The starting design was a 69-residue minibinder that laid one strand and one helix against the transcriptional regulatory protein MctR from Rhizobium johnstonii. Every structure and outcome described here reflects a computed view of the interface, and none was measured in a laboratory.

Target sequence: MTERPKIRVLLIDNHPLVLDGLKAVLETFDHIEVAGTAGLAQTGLEIGRQILPQVVLMDINMPKLSGIDAIELFRNELPQARVVMLSMHDSREYISSSVMHGAAGYILKDVSTDEIVSAIETVAGGGTYFSSGVFDALMGERVEEGSDPLTPRERDILGLIVAGRSNKEIAETLGITSATAETHRKNLKKKLGITTTAGLIRYALDHGIVSKVG

Starting binder sequence: PVATFTVTLRDRAGNVYIIDGSIDEDEDVTMSVDEETRRKIRRNPAAEYILLELALLHVLRILDERAAQ

Predicted starting complex, target first:
Amino acid sequence: MTERPKIRVLLIDNHPLVLDGLKAVLETFDHIEVAGTAGLAQTGLEIGRQILPQVVLMDINMPKLSGIDAIELFRNELPQARVVMLSMHDSREYISSSVMHGAAGYILKDVSTDEIVSAIETVAGGGTYFSSGVFDALMGERVEEGSDPLTPRERDILGLIVAGRSNKEIAETLGITSATAETHRKNLKKKLGITTTAGLIRYALDHGIVSKVG
Amino acid sequence: PVATFTVTLRDRAGNVYIIDGSIDEDEDVTMSVDEETRRKIRRNPAAEYILLELALLHVLRILDERAAQ
Repeated sequence: MTERPKIRVLLIDNHPLVLDGLKAVLETFDHIEVAGTAGLAQTGLEIGRQILPQVVLMDINMPKLSGIDAIELFRNELPQARVVMLSMHDSREYISSSVMHGAAGYILKDVSTDEIVSAIETVAGGGTYFSSGVFDALMGERVEEGSDPLTPRERDILGLIVAGRSNKEIAETLGITSATAETHRKNLKKKLGITTTAGLIRYALDHGIVSKVG
Repeated sequence: PVATFTVTLRDRAGNVYIIDGSIDEDEDVTMSVDEETRRKIRRNPAAEYILLELALLHVLRILDERAAQ
């Protein structure tokens, strides 16, 4: 039988009992190796340079350098290491900030061992993972549709654009021509003063314009 | 494509929702879910909103990184 290569994991948390407990549990899985542990983000980065982990599980609230601020350092200095936040915090702000700093996942500390293992496997494979508590947290803090210069029709079109729908798909959904959909795309960019796809996505997220995918 | 991605979201009932996407050289984004995720979304439409929001945050990070180069 061919044995899977072990996934090398670095654990970073300023609570020694958490580190010991997670290491003990994760090492019951034959395909996971806890290659290092650290109590602080900077110490974790130094150890990471030596052990070259595939996945880093990192707590948010640590002295000196928070886990969220540390994500960008790991991304820049250890780009092969994928950072997953392991956190007690369930607010939209922490989740969004972690993703925007480059986290490959966000896991609430109250999840089962099996979910932590699933997250490690997903992230080691190149994916991004959000645990069960993230769903509930984001449902409770939905972005309110704000006042903005767009009409209801224009908001519908922007939602379809950022969801990745083609001009043809937009046309079919809205009962217009593909040429008209392209004109709307151009006019939206001009009306909002936004020249980039990233700008349109940021605007849509900021204003709660996340469309239903027909 | 200049980037591809997969986002996985789990709920407390154990349902797993997966969205795949790609970003081309013109920074156009394409996203899709498989039939099992689509069926789960029909039973829980709020999951679609949350899954799309997380995917878009991930896309935004990728696009911001490319612009900084």

The binder's first strand made backbone hydrogen bonds with target T128, F130 and S132, and its V7 and L9 rested on target F130. Its second helix set I50, L54, L56, L57 and L60 along a largely nonpolar surface. Binder R12 formed salt bridges with target D110 and D136, while binder E53, D64 and E65 paired with target R92, R202 and R75, respectively. This was the first working design, meaning the best so far, on which each new variant was built.

The first variant combined R12Y, H58M and R61W, and predicted affinity fell slightly. Y12 gave up the salt bridges to target D110 and D136. That loss may have outweighed the closer packing of M58 on target V99 and T128 and the removal of a positive charge near target R75. The changes were not kept.

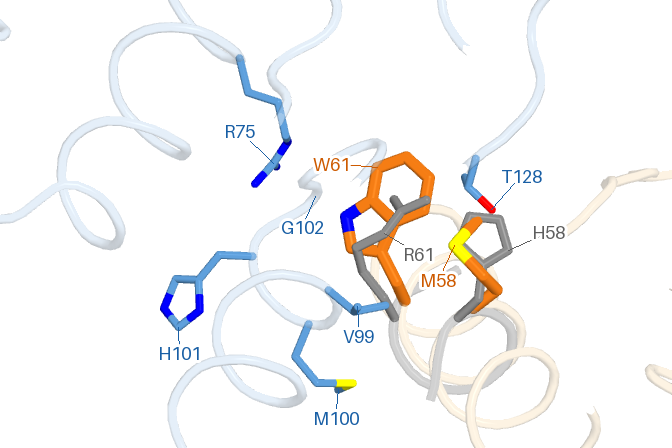
R61W and H58M are shown near target R75, V99, M100 and T128, with old side chains gray, new ones orange and target residues blue. Here and below, any dashes link polar atoms that lie close in one sampled model; only those that persist from model to model count as bonds in the text.

With R10V, R12L and E53W, the modelled interaction became far weaker. The binder could not be placed reliably, so there were no new contacts to inspect. R10 had lain against target E115, and R12 and E53 had made salt bridges. Hydrophobic replacements probably suited those charged neighbours poorly, though no single change could be blamed.

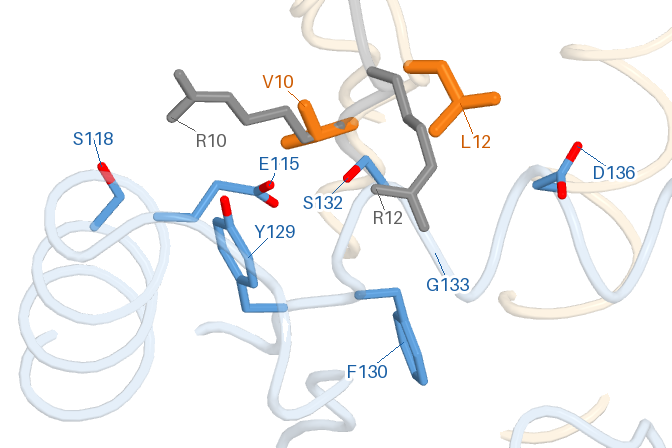
R10V and R12L appear beside target E115, S132 and D136.

T8A and H58V together raised predicted affinity. A8 lost the threonine's packing on target Y129 but kept the hydrogen bonds to target T128 and F130, which need only the backbone. V58 settled against target T128, which histidine had only grazed. A compact nonpolar side chain may fit better there, although the two changes were not separated. This variant became the working design.

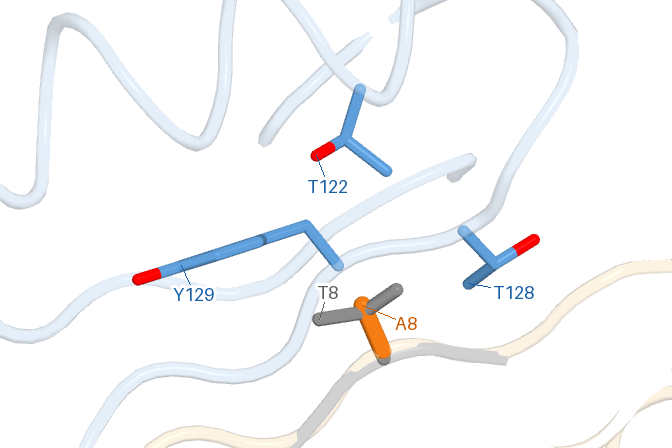
T8A is drawn with target T122, T128 and Y129.

Y49V with L57T left predicted affinity about level and was set aside. Binder position 49 traded target R142 and V210 for S211. T57 kept target S96, lost L205 and picked up V99 and M100, so the new contacts may have offset the old.

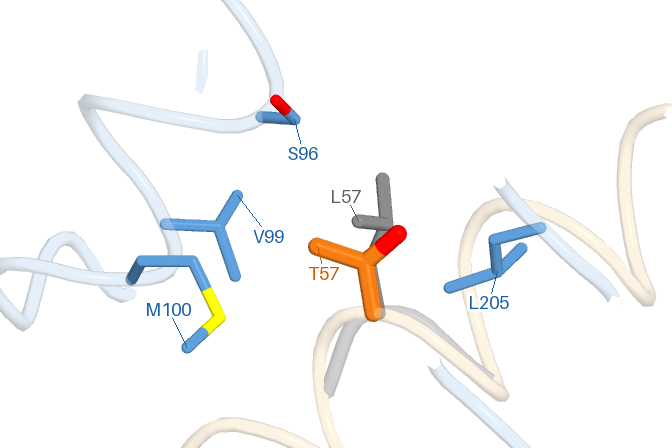
L57T sits among target S96, V99, M100 and L205.

The next variant carried E27D, Y49I and I50V, and the modelled interaction held steady. D27 lacked the backbone hydrogen bond to target T197, while I49 stayed on target V210 and exchanged R142 for K212. V50, though a carbon smaller than isoleucine, still reached target F135, L138 and M139. The working design remained as it was.

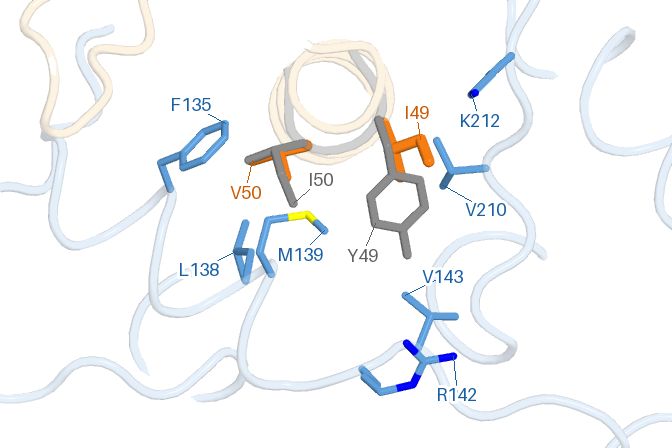
I50V and Y49I are shown with target F135, L138, M139, V210 and K212.

R61V alone lowered predicted affinity and was dropped. Arginine had leaned on target M100 and donated a hydrogen bond to the backbone of target A103. Valine touched target V99 and M100, but its side chain cannot make that bond, which may explain the decline. Farther away, binder E48 also lost its hold on target V213.

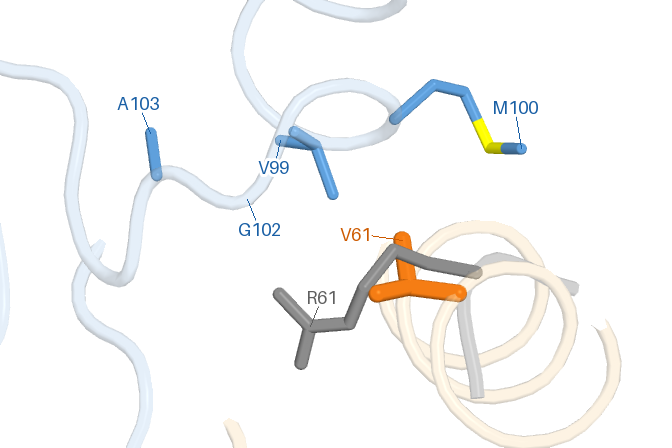
R61V appears beside target V99, M100, G102 and A103.

Predicted affinity fell sharply with L54S and V58L, and no dependable bound arrangement emerged. L54 had nestled among target F130, V134 and L138, and a small polar serine would probably leave that hydrophobic patch poorly filled. Leucine at binder position 58 may also have fitted less well against target T128. Neither change was retained.

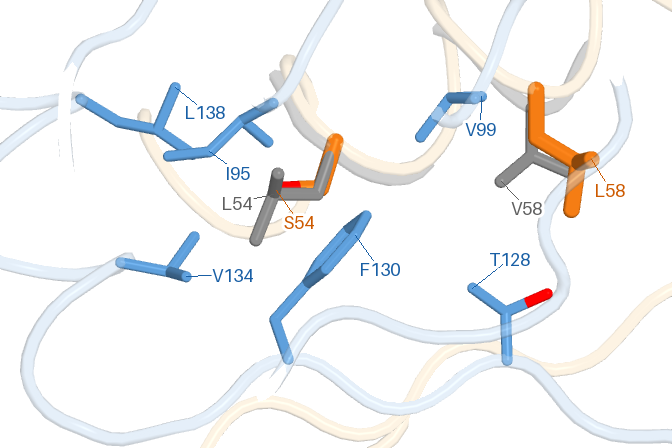
L54S and V58L are drawn with target T128, F130, V134 and L138.

V7I made no appreciable difference to the modelled interaction. Both side chains lay on target F130, suggesting room for an extra carbon but little reward for it. The working design kept valine.

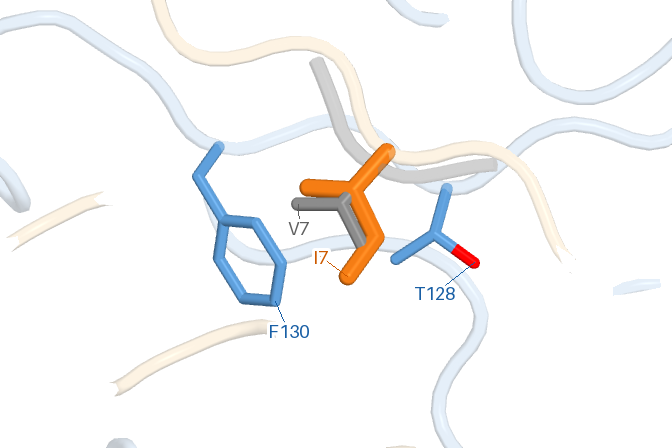
V7I is shown next to target T128 and F130.

When L9G was paired with E48W, the modelled interaction got weaker. Glycine surrendered most of the leucine's contact with target F130 and F135, and its flexibility may also have loosened the strand. W48 touched target G214, whereas glutamate had contacted target K212 and hydrogen-bonded to the V213 backbone. Either loss could have mattered, and both changes were discarded.

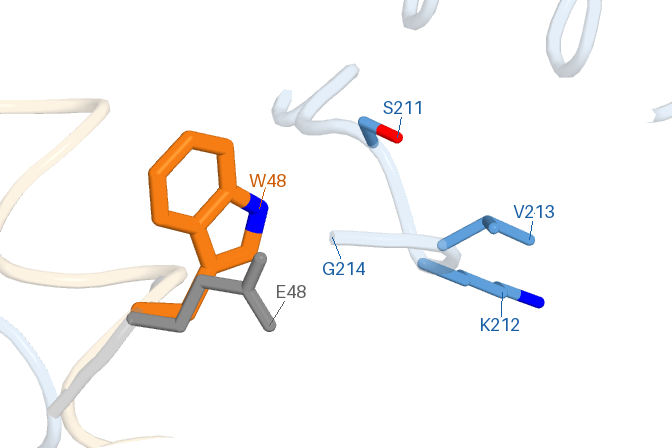
E48W appears with target S211, K212, V213 and G214.

A variant with L9M, R10N and I19F showed a fall in predicted affinity. M9 still met target F130 and F135, and F19 still met target V213. N10 gained a hydrogen bond to target Y129 but lost the backbone bond to S132, and binder E27 lost its bond to target T197. These shifts hinted at a less favorable seating without identifying which change caused it. None was carried forward.

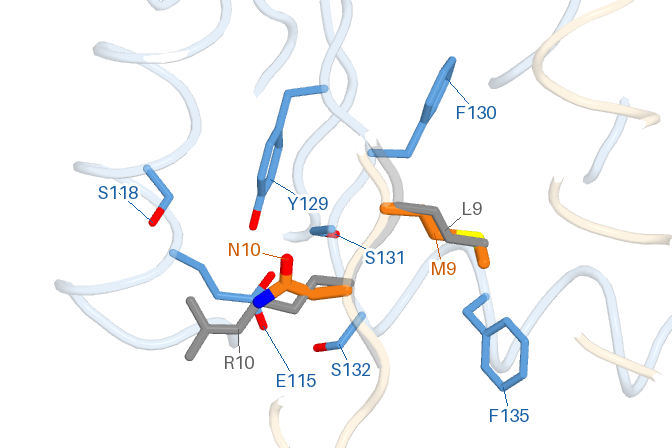
R10N and L9M are drawn near target E115, Y129, F130, S132 and F135.

E27D and D64E left the modelled interaction essentially unchanged. D27 preserved the backbone hydrogen bond to target T197, and E64 preserved the salt bridge with target R202. Both sites apparently accepted an acid of either length, and the working design stood.

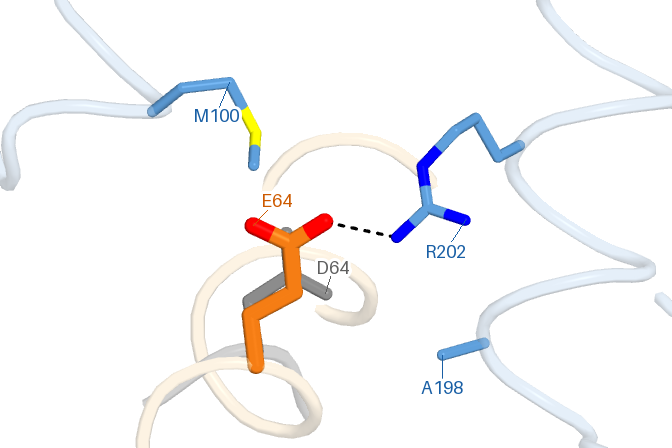
D64E is shown with target M100, A198 and R202.

After A8T, I50V and R66L, predicted affinity stayed about the same, so the variant was not adopted. T8 regained contact with target Y129, V50 kept the isoleucine's partners, and position 66 had no lasting contact with the target in either form. The harmless return of threonine suggested, without proving, that H58V had supplied the earlier gain.

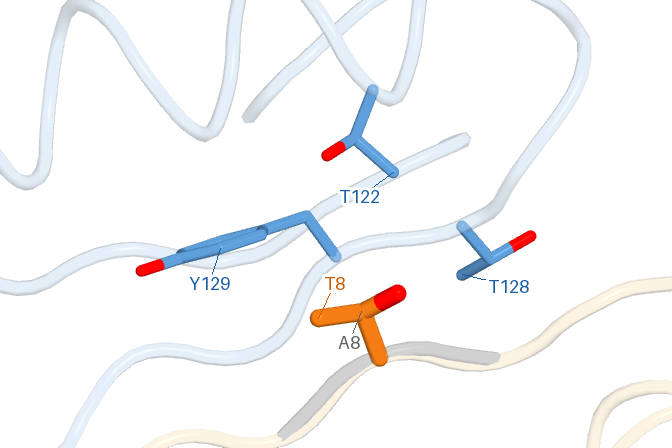
A8T appears beside target T122, T128 and Y129.

With D28Q, T30P and Y49P, the modelled interaction grew stronger, and all three entered the working design. Q28 and P30, at loop positions previously clear of the target, just brushed target R185 and G164, respectively. P49 lost the tyrosine's contact with target R142 and only skimmed V210. Such light contacts do not explain the gain. Proline restricts the backbone and might have steadied the loop or the early part of the helix, but that remained conjecture.

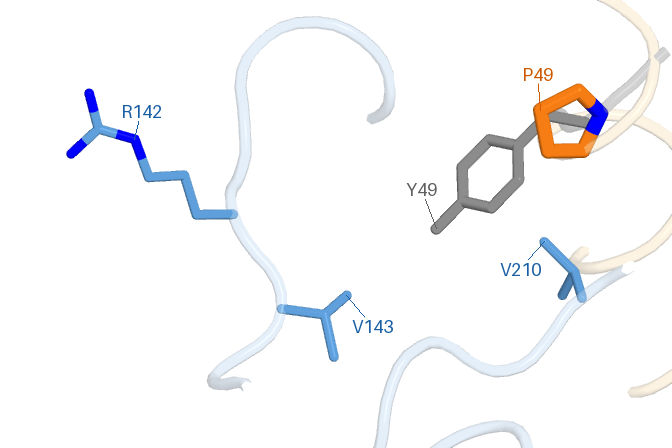
Y49P is drawn with target R142, V143 and V210.

P30T with I50V hardly moved predicted affinity. T30 lost the faint contact with target G164, and V50 held target L138 and M139 but not F135. Proline at position 30 therefore seemed unnecessary for the preceding gain, although the working design retained it, along with I50.

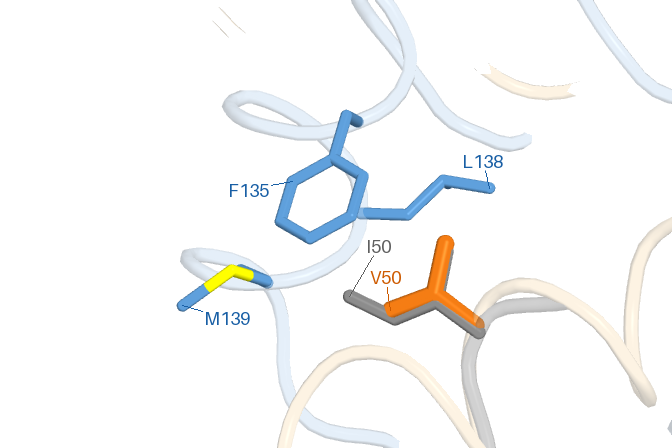
I50V is shown against target F135, L138 and M139.

V7H, E27T and E53H made the modelled interaction much weaker and left the binder's placement uncertain. V7 had covered target F130, E27 had bonded through its backbone to target T197, and E53 had paired with target R92. Histidine is more polar than valine and lacks glutamate's negative charge, so either histidine could have hurt. Both variants that replaced E53 fared very badly, which suggested a role for its salt bridge, but each carried other changes too.

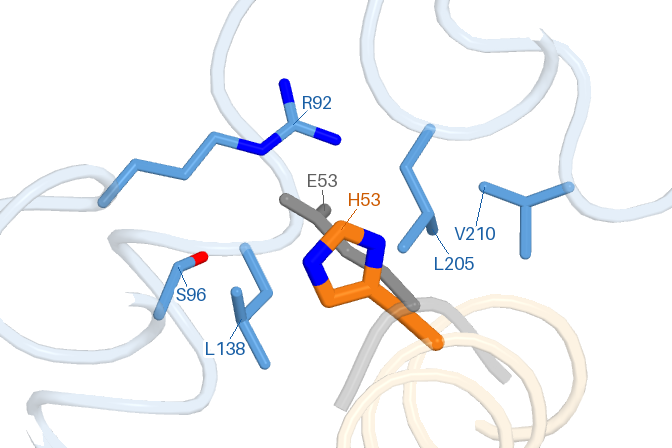
E53H appears among target R92, S96, L138, L205 and V210.

For E27D with E48N, predicted affinity was about that of the working design, which stayed in place. D27 kept the bond to target T197. N48 still touched target K212 and hydrogen-bonded to the V213 backbone, implying that a neutral polar group could serve there as well as an acid.

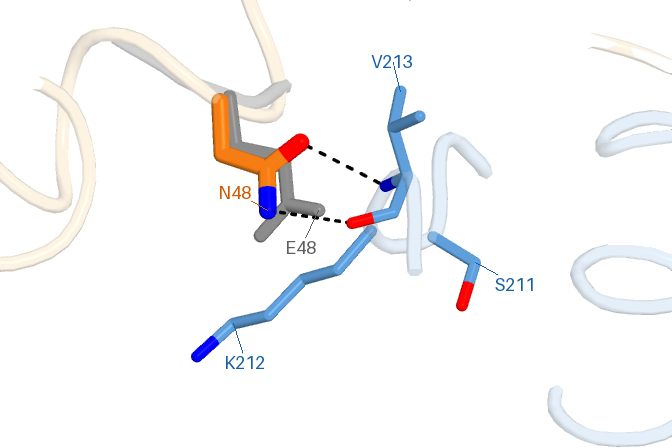
E48N is drawn beside target S211, K212 and V213.

I50V by itself left the modelled interaction much as it was. Valine contacted target F135, L138 and M139 just as isoleucine had, in line with the neutral results when it accompanied other changes. Isoleucine was kept.

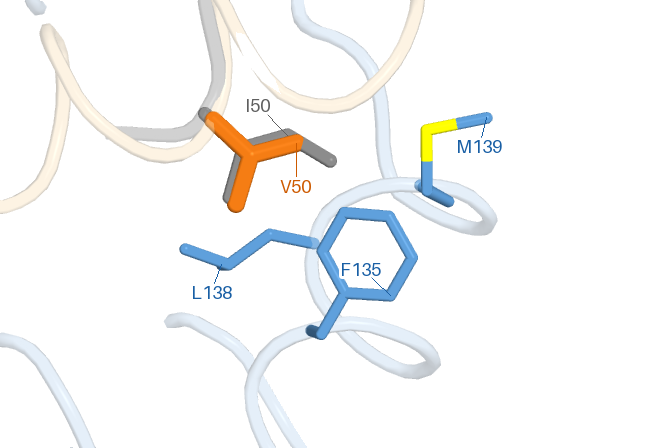
Target F135, L138 and M139 are shown around I50V.

V59A raised predicted affinity slightly and joined the working design. Valine had rested on target I201, whereas alanine made no consistent contact, and binder Q28 gained a hydrogen bond to target T197. The lost contact does not itself explain the result. Alanine's greater preference for helices, or a small adjustment in seating, may have contributed.

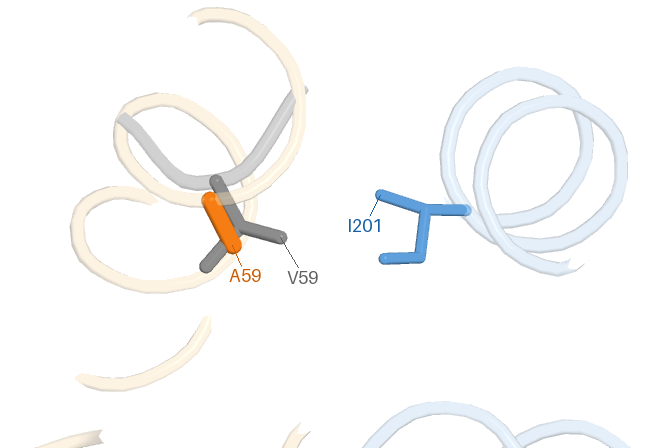
V59A appears next to target I201.

The best design overall thus carried T8A, D28Q, T30P, Y49P, H58V and V59A. Its predicted affinity was far above that of the start, and its interface was modelled with confidence.

Final binder sequence: PVATFTVALRDRAGNVYIIDGSIDEDEQVPMSVDEETRRKIRRNPAAEPILLELALLVALRILDERAAQ

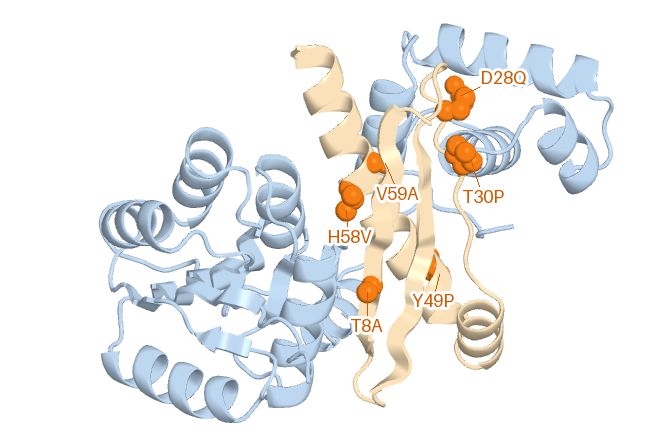
The whole final complex is shown with the target pale blue, the binder pale orange and the side chains that differ from the start as orange spheres.

Against MctR, the predictions favor a binder whose strand positions 6, 8 and 10 pair with the backbone of target T128, F130 and S132, with nonpolar side chains at 7 and 9 covering target F130 and F135. Along the binder's helix, they favor isoleucine or valine at 50, leucine at 54 and compact residues at 58 and 59, such as valine and alanine. Leucines at 52, 56, 60 and 63 completed the packing but were never varied. Among polar positions, the favored binder has arginine at 10 and 12 facing target acids, glutamate at 53 for target R92, either acid at 64 for target R202, a hydrogen-bonding side chain at 48, and arginine rather than valine at 61. Q28 and P49 belonged to a favorable combination, though their separate effects were unresolved. The predictions argue against stripping the hydrophobic side chains from binder positions 7, 9 and 54 or the charges from 10, 12 and 53, with the caution that each of those changes was tried only alongside others.